The target is an extracellular serine-rich protein from Sordariomycetes fungi, possibly a single domain of it.

Target sequence: MRFNSIIVYLSAAGAALAAAIEERQAPPVPAPPGAAPPTPKVIPVVVGSPTREKSLLFYPEIVRANPGDIVQFQFWPNNHTVTQAANPQAPCQPLQDQVPTAVHSGFIPGVTDGSPVGTFNMQVENTEPMLLYCAQGMHCQLGMVMIINPKADADVQTYRQAAMGSQSNVPAKNVAGGSQGRIPSNLAVPPVM

The starting design is a helical minibinder of 63 residues: NKGFIKMLSKMTDEEFEKNINSITGKEDYKYLLEIVEENVDKVDPKYREKFKRFIEMIKEKIK

Structure prediction before any mutation:
Amino acid sequence: MRFNSIIVYLSAAGAALAAAIEERQAPPVPAPPGAAPPTPKVIPVVVGSPTREKSLLFYPEIVRANPGDIVQFQFWPNNHTVTQAANPQAPCQPLQDQVPTAVHSGFIPGVTDGSPVGTFNMQVENTEPMLLYCAQGMHCQLGMVMIINPKADADVQTYRQAAMGSQSNVPAKNVAGGSQGRIPSNLAVPPVM
Amino acid sequence: NKGFIKMLSKMTDEEFEKNINSITGKEDYKYLLEIVEENVDKVDPKYREKFKRFIEMIKEKIK
């Protein structure tokens, strides 16, 4: 591998050497000014309500989002979670039992006294359906579910019917798949009354 | 609603107790109590005594 290794690697080494010489001899051209990366949309979801008949709702119950978007769950009365299920055949059961990083917000209380509104902020990573439920008490069996990126809008009703037949409602063990926060109450979406 | 009440009709006392033990806060117990009380007289009579027991279990959590 004497001269041919040097010459053939001179083609590769010449390209690498030319790149090294290019770097030493000329600085790279700066990127054009004003090019900014796309800003993710923040999509609010209202979780709960002070009104009894609306207190077990995600609103909207269907979200369609692109990779990079943030879904911001905003928590209203009384106590709720956002918890990911694995599939519609295992409603009210946490995907986190199988996938440790699966979404669970923890238990987030909500009030209407003007205090900051609790949030859970989740970045959308792909367009595959995410099946979500509230793991508080019997809220899941009472139909407190939603889907991010359903294949069809009717899928949320099918998912809800399965949840209402579930014997148990099981929380995930750890906060994962997003971050807890707070926002001023005047910046939150008003709950469905 | 009807789906929840139908599921509850199939639930044992032990299963119901496990479910309500996960509830926090009196307001959530009060809401569940309202739902069950509104329906106790509407269920198949064979489940009515069980639903009365469920009501008492919820009331015990409230105090």

The site consists mostly of target loops, with short helical stretches. It includes R52, E53 and L56, the pair N78 and N79, much of the segment from Q136 to L142, and the run from M164 to N169. All structures and binding effects described here are predicted by computation, not measured in a laboratory.

## Round 1: E15 and F16

E15->H and F16->Y change neighbouring positions in the binder's second helix. E15 rests against target Q167 and hydrogen-bonds to it, while F16 only grazes target M138. Predicted affinity falls, so the starting design remains the reference, the best design so far and the basis for the next mutation. H15 hardly reaches Q167, and Y16 makes no lasting contact. Either change could be responsible.

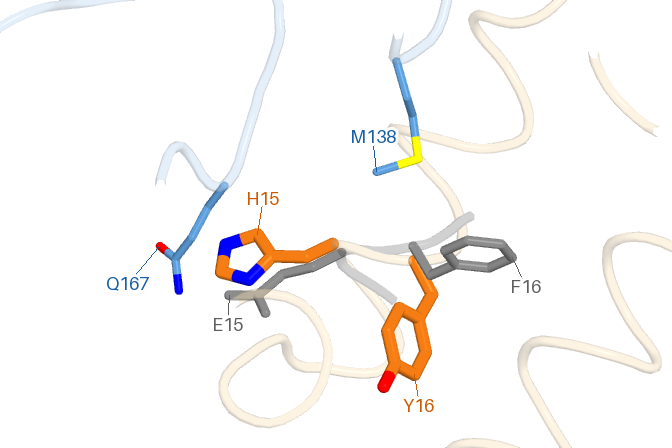
E15->H and F16->Y near target M138 and Q167, with old side chains in gray, new ones in orange and target residues in blue. These views use one predicted model apiece and draw its polar contacts as dashes; some don't hold up in repeat predictions, and the text doesn't count them.

## Round 2: D41

D41->N removes a negative charge from a third-helix position that has no stable contact with the target. Predicted affinity rises, and the mutation joins the reference. N41 makes no stable contact either, and binder D28 stops packing against target H139. The contacts do not explain the gain.

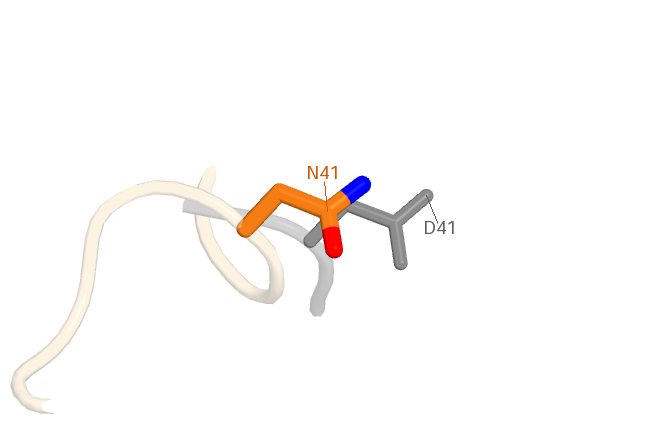
D41->N, with no target residue near enough to show.

## Round 3: M7 and N19

M7->L and N19->F are made together. M7, in the first helix, lies against target Q141, G165 and S166. N19, in the second, touches target M138 and hydrogen-bonds to Q141 and the backbone of Q167. Predicted affinity falls sharply, and both are discarded. The variant cannot be placed reliably on the target. Phenylalanine is bulky and cannot make those hydrogen bonds, a plausible cause, but the branched leucine may also fit poorly.

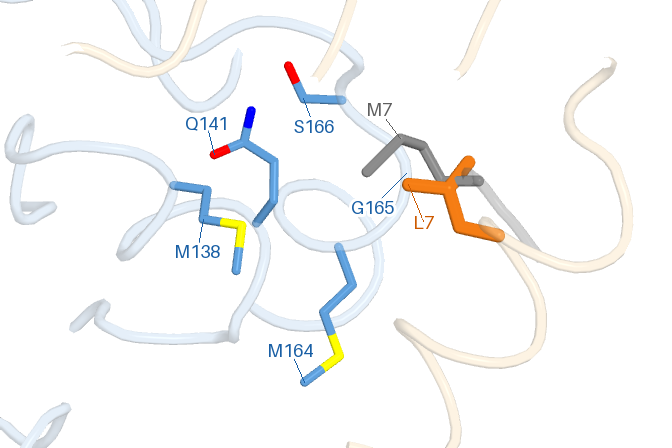
M7->L with target M138, Q141, M164, G165 and S166.

## Round 4: Y31

Y31->I replaces a third-helix ring that leans on target R52 and L56. The result is a large fall in predicted affinity, so tyrosine stays. I31 still touches both residues, but other contacts shift: binder E27 meets target N78, binder D28 gains contacts with Q136 and H139, and binder T24 loses its hydrogen bond to N79. A short, branched side chain probably cannot replace the ring's broad surface.

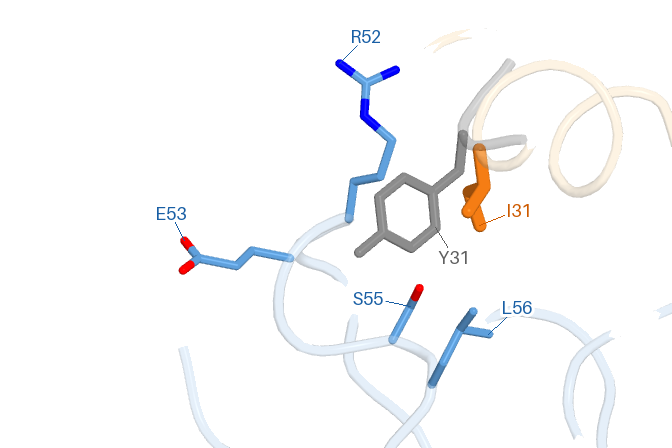
Y31->I with target R52, E53, S55 and L56.

## Round 5: L32

L32->R puts a charged side chain where the third helix packs against target M138. Predicted affinity falls steeply, and the reference keeps leucine. No dependable bound arrangement emerges. Arginine is likely too long, and too costly to strip of water, for this nonpolar contact.

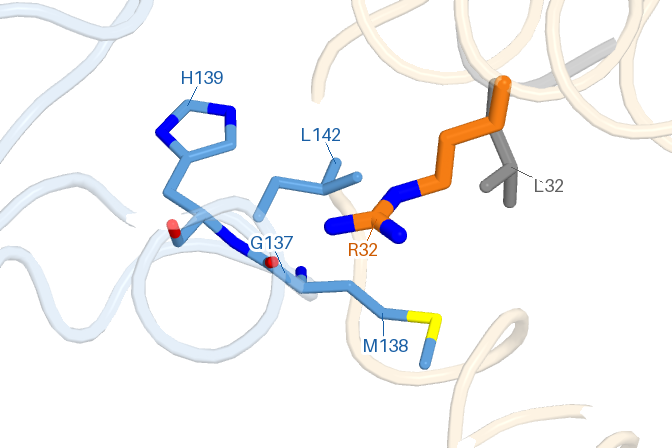
L32->R overlaid on the reference pose, with target G137, M138, H139 and L142.

## Round 6: N19

N19->A trims away the binder amide that bonds to target Q141 and the Q167 backbone, beside M138. Predicted affinity falls a long way, and asparagine is retained. A19 still touches M138, but both hydrogen bonds vanish, as does the one between binder T24 and target N79. This single mutation suggests that the amide's bonds matter greatly, which also fits round 3.

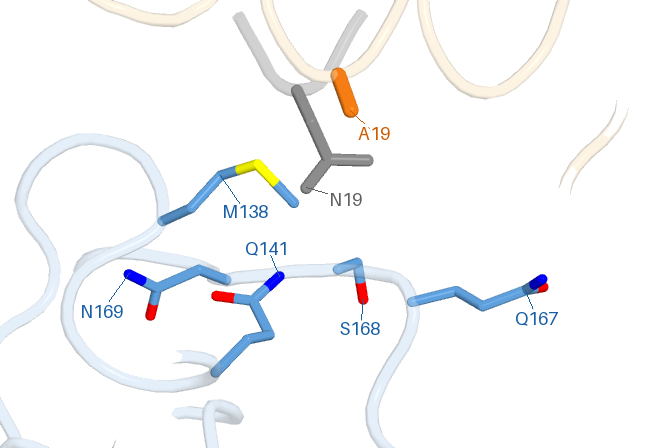
N19->A with target M138, Q141, Q167, S168 and N169.

## Round 7: G25

G25->E adds a side chain in the loop between the binder's second and third helices, where glycine has no persistent target contact. Predicted affinity rises, making this the new reference. E25 settles against target N78 and N79. Elsewhere, binder M7 reaches Q167 and binder D28 packs on H139 again, while binder T24 loses its bond to N79 and binder I35 leaves L142. Covering the two asparagines with a polar side chain probably outweighs those losses.

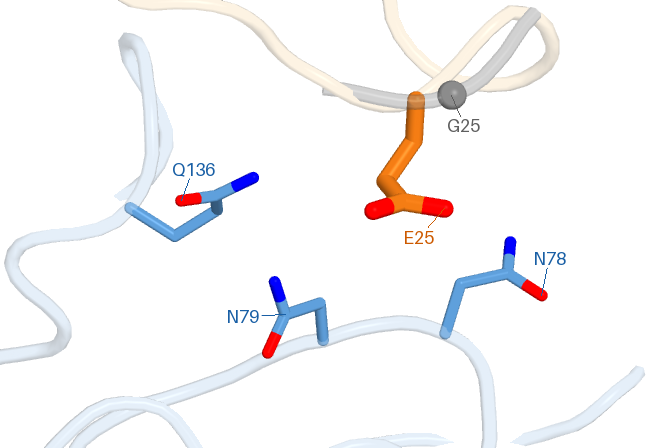
G25->E with target N78, N79 and Q136.

## Round 8: T12

T12->S removes a methyl group from a residue in the binder's first connecting loop that does not engage the target. Predicted affinity is essentially unchanged, and the reference stands. Serine finds no partner either, so the methyl seems to matter little.

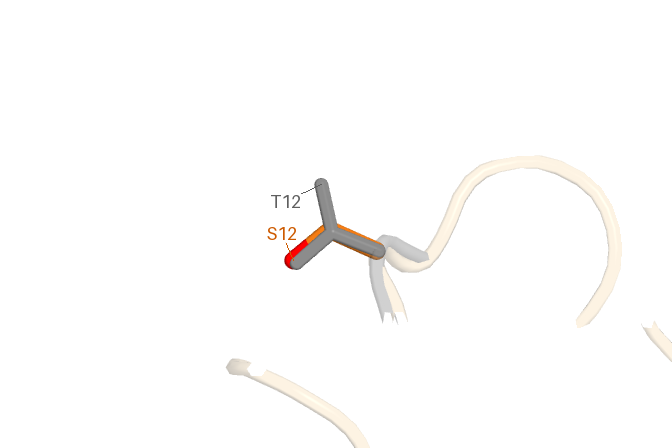
T12->S, with no target residue within drawing range.

## Round 9: F4

F4->I exchanges a first-helix ring, nestled against target M138, Q141 and L142, for a smaller hydrophobic group. Predicted affinity falls heavily, and F4 stays. I4 keeps L142 and reaches M164 but loses the other two. Binder M7 shifts toward target M138 and M164, leaving G165, S166 and Q167. It may be filling the space the ring vacates, at the cost of its own contacts.

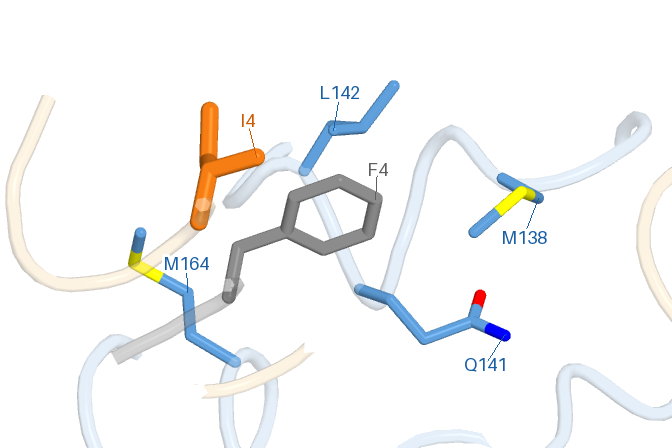
F4->I with target M138, Q141, L142 and M164.

## Round 10: Y31 and L32

Y31->Q and L32->M alter adjacent binder residues, the first resting on target R52 and L56, the second on M138. A large fall in predicted affinity follows, and neither is kept. Both replacements retain those partners, and Q31 adds hydrogen bonds to target S55 and the R52 backbone. Binder D28 and I35 also gain contacts, but binder N19 loses its bond to target Q141. That loss or the missing ring may outweigh the additions, though the two mutations cannot be judged separately.

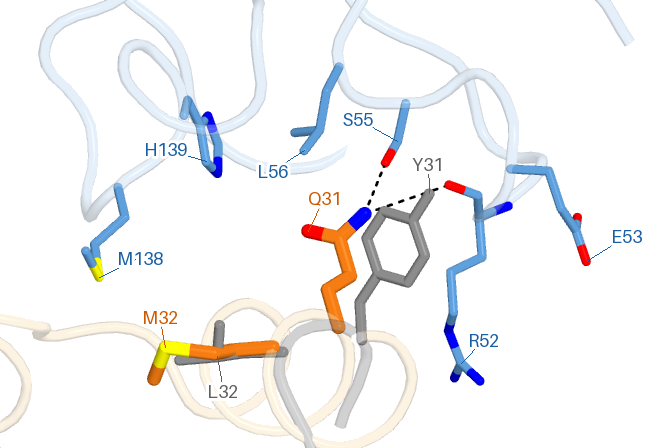
Y31->Q and L32->M with target R52, E53, S55, L56, M138 and H139.

## Round 11: E15 and K30

E15->G in the second helix accompanies K30->E in the third. In the current reference, E15 only brushes target Q167, and K30 scarcely meets target R52. Predicted affinity rises, and both mutations are carried forward. G15 has no regular target contact, while E30 forms a salt bridge with R52. Replacing a positive charge beside an arginine plausibly helps, but the glycine may contribute too.

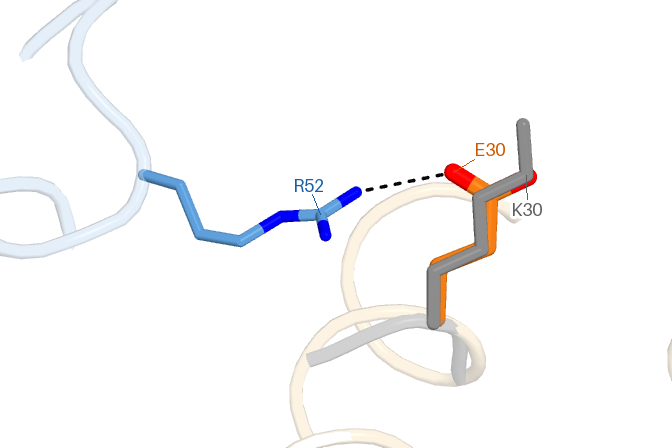
K30->E with target R52.

## Round 12: F4

F4->I is now made on the updated reference, where the ring still lies against target M138, Q141 and L142. Predicted affinity falls, and phenylalanine is kept. As in round 9, I4 touches L142 and M164, and binder M7 trades target G165, S166 and Q167 for M138. Binder E27 also picks up target N78. The repeated shift supports the idea that the ring helps keep M7 in place.

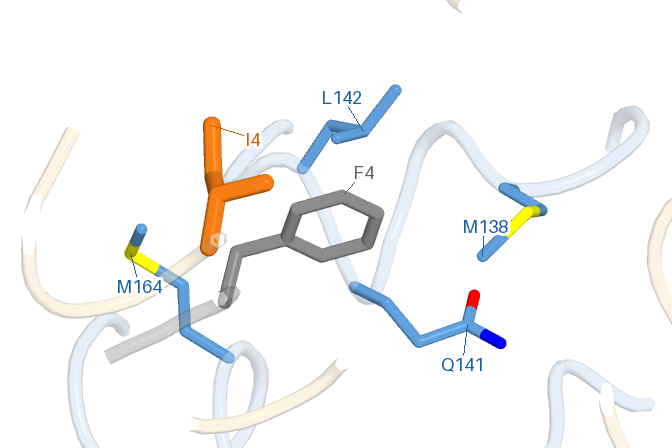
F4->I beside target M138, Q141, L142 and M164.

## Round 13: E30

E30->M swaps the binder glutamate paired with target R52 for a neutral, flexible side chain. Predicted affinity holds about level, and the reference keeps E30. Methionine makes only marginal contact with R52, so this salt bridge appears dispensable. The gain in round 11 may owe more to removing lysine, or to G15.

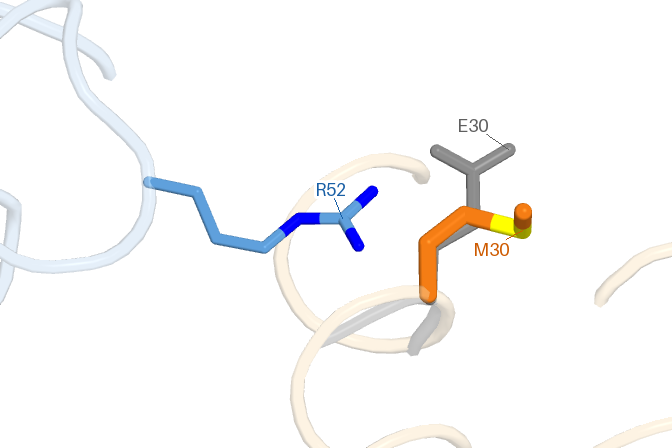
E30->M with target R52.

## Round 14: E34

E34->W replaces the third helix's other salt bridge to target R52 with a large aromatic group. There is little change in predicted affinity, and the mutation is not adopted. W34 only skims R52. This bridge also seems optional, perhaps because binder E30 still offers a negative charge nearby.

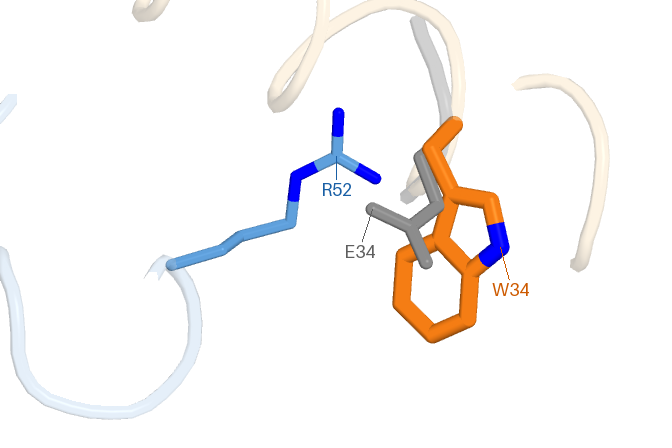
E34->W with target R52.

## Round 15: E30

E30->Y puts a ring in place of the binder glutamate that bridges to target R52. Predicted affinity stays much the same, leaving the reference as it is. Y30 barely reaches the arginine. Since glutamate, methionine and tyrosine fare alike, this position probably contributes little through direct contact.

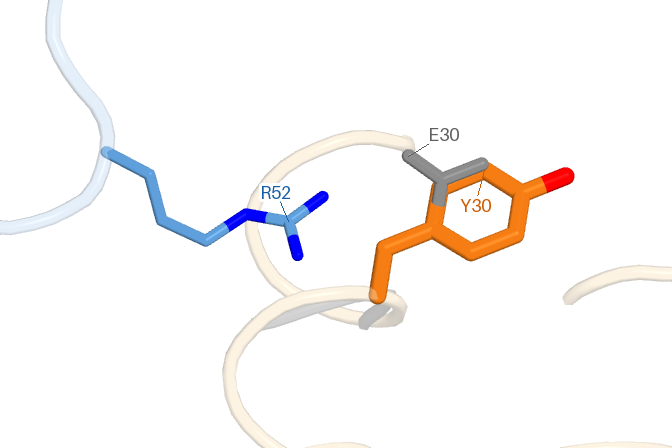
E30->Y with target R52.

## The resulting design and the target's preferences

The best design is the reference from round 11, carrying E15->G, G25->E, K30->E and D41->N. Its predicted affinity is far above that of the starting design, and its interface is modelled with confidence.

Final sequence: NKGFIKMLSKMTDEGFEKNINSITEKEDYEYLLEIVEENVNKVDPKYREKFKRFIEMIKEKIK

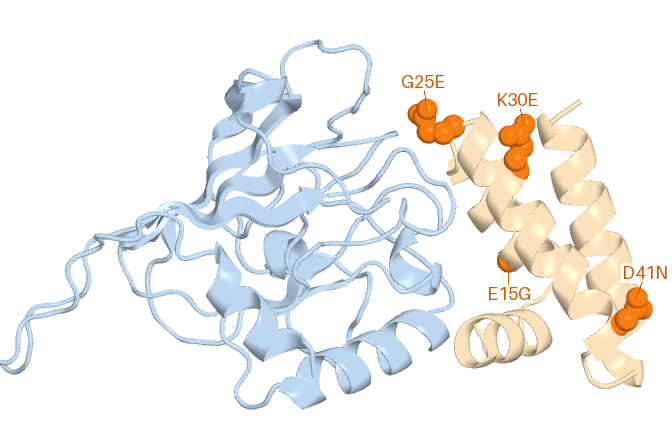
The whole final complex, with the target in pale blue, the binder in pale orange and side chains that differ from the start as orange spheres.

The predictions favor a nonpolar core around target M138 and L142, supplied by an aromatic ring at binder position 4 and leucine at 32. Beside it, they favor asparagine at 19, bonding to target Q141 and the Q167 backbone, and tyrosine at 31, lying against target R52 and L56. Binder M7 spans target Q141 and G165 to Q167 and is sensible to retain, though it is never mutated alone.

At the edges, the predictions prefer glutamate to glycine at binder position 25, against target N78 and N79, and asparagine to aspartate at 41, for no evident structural reason. Near target R52, either binder E30 or E34 can give up its salt bridge at little predicted cost, while lysine at 30 may be unfavorable.

The changes to avoid, on these predictions, are replacing the rings at binder positions 4 and 31 with smaller side chains, removing the amide at 19, and placing arginine at 32. New contacts elsewhere do not make up for losing those rings or that amide.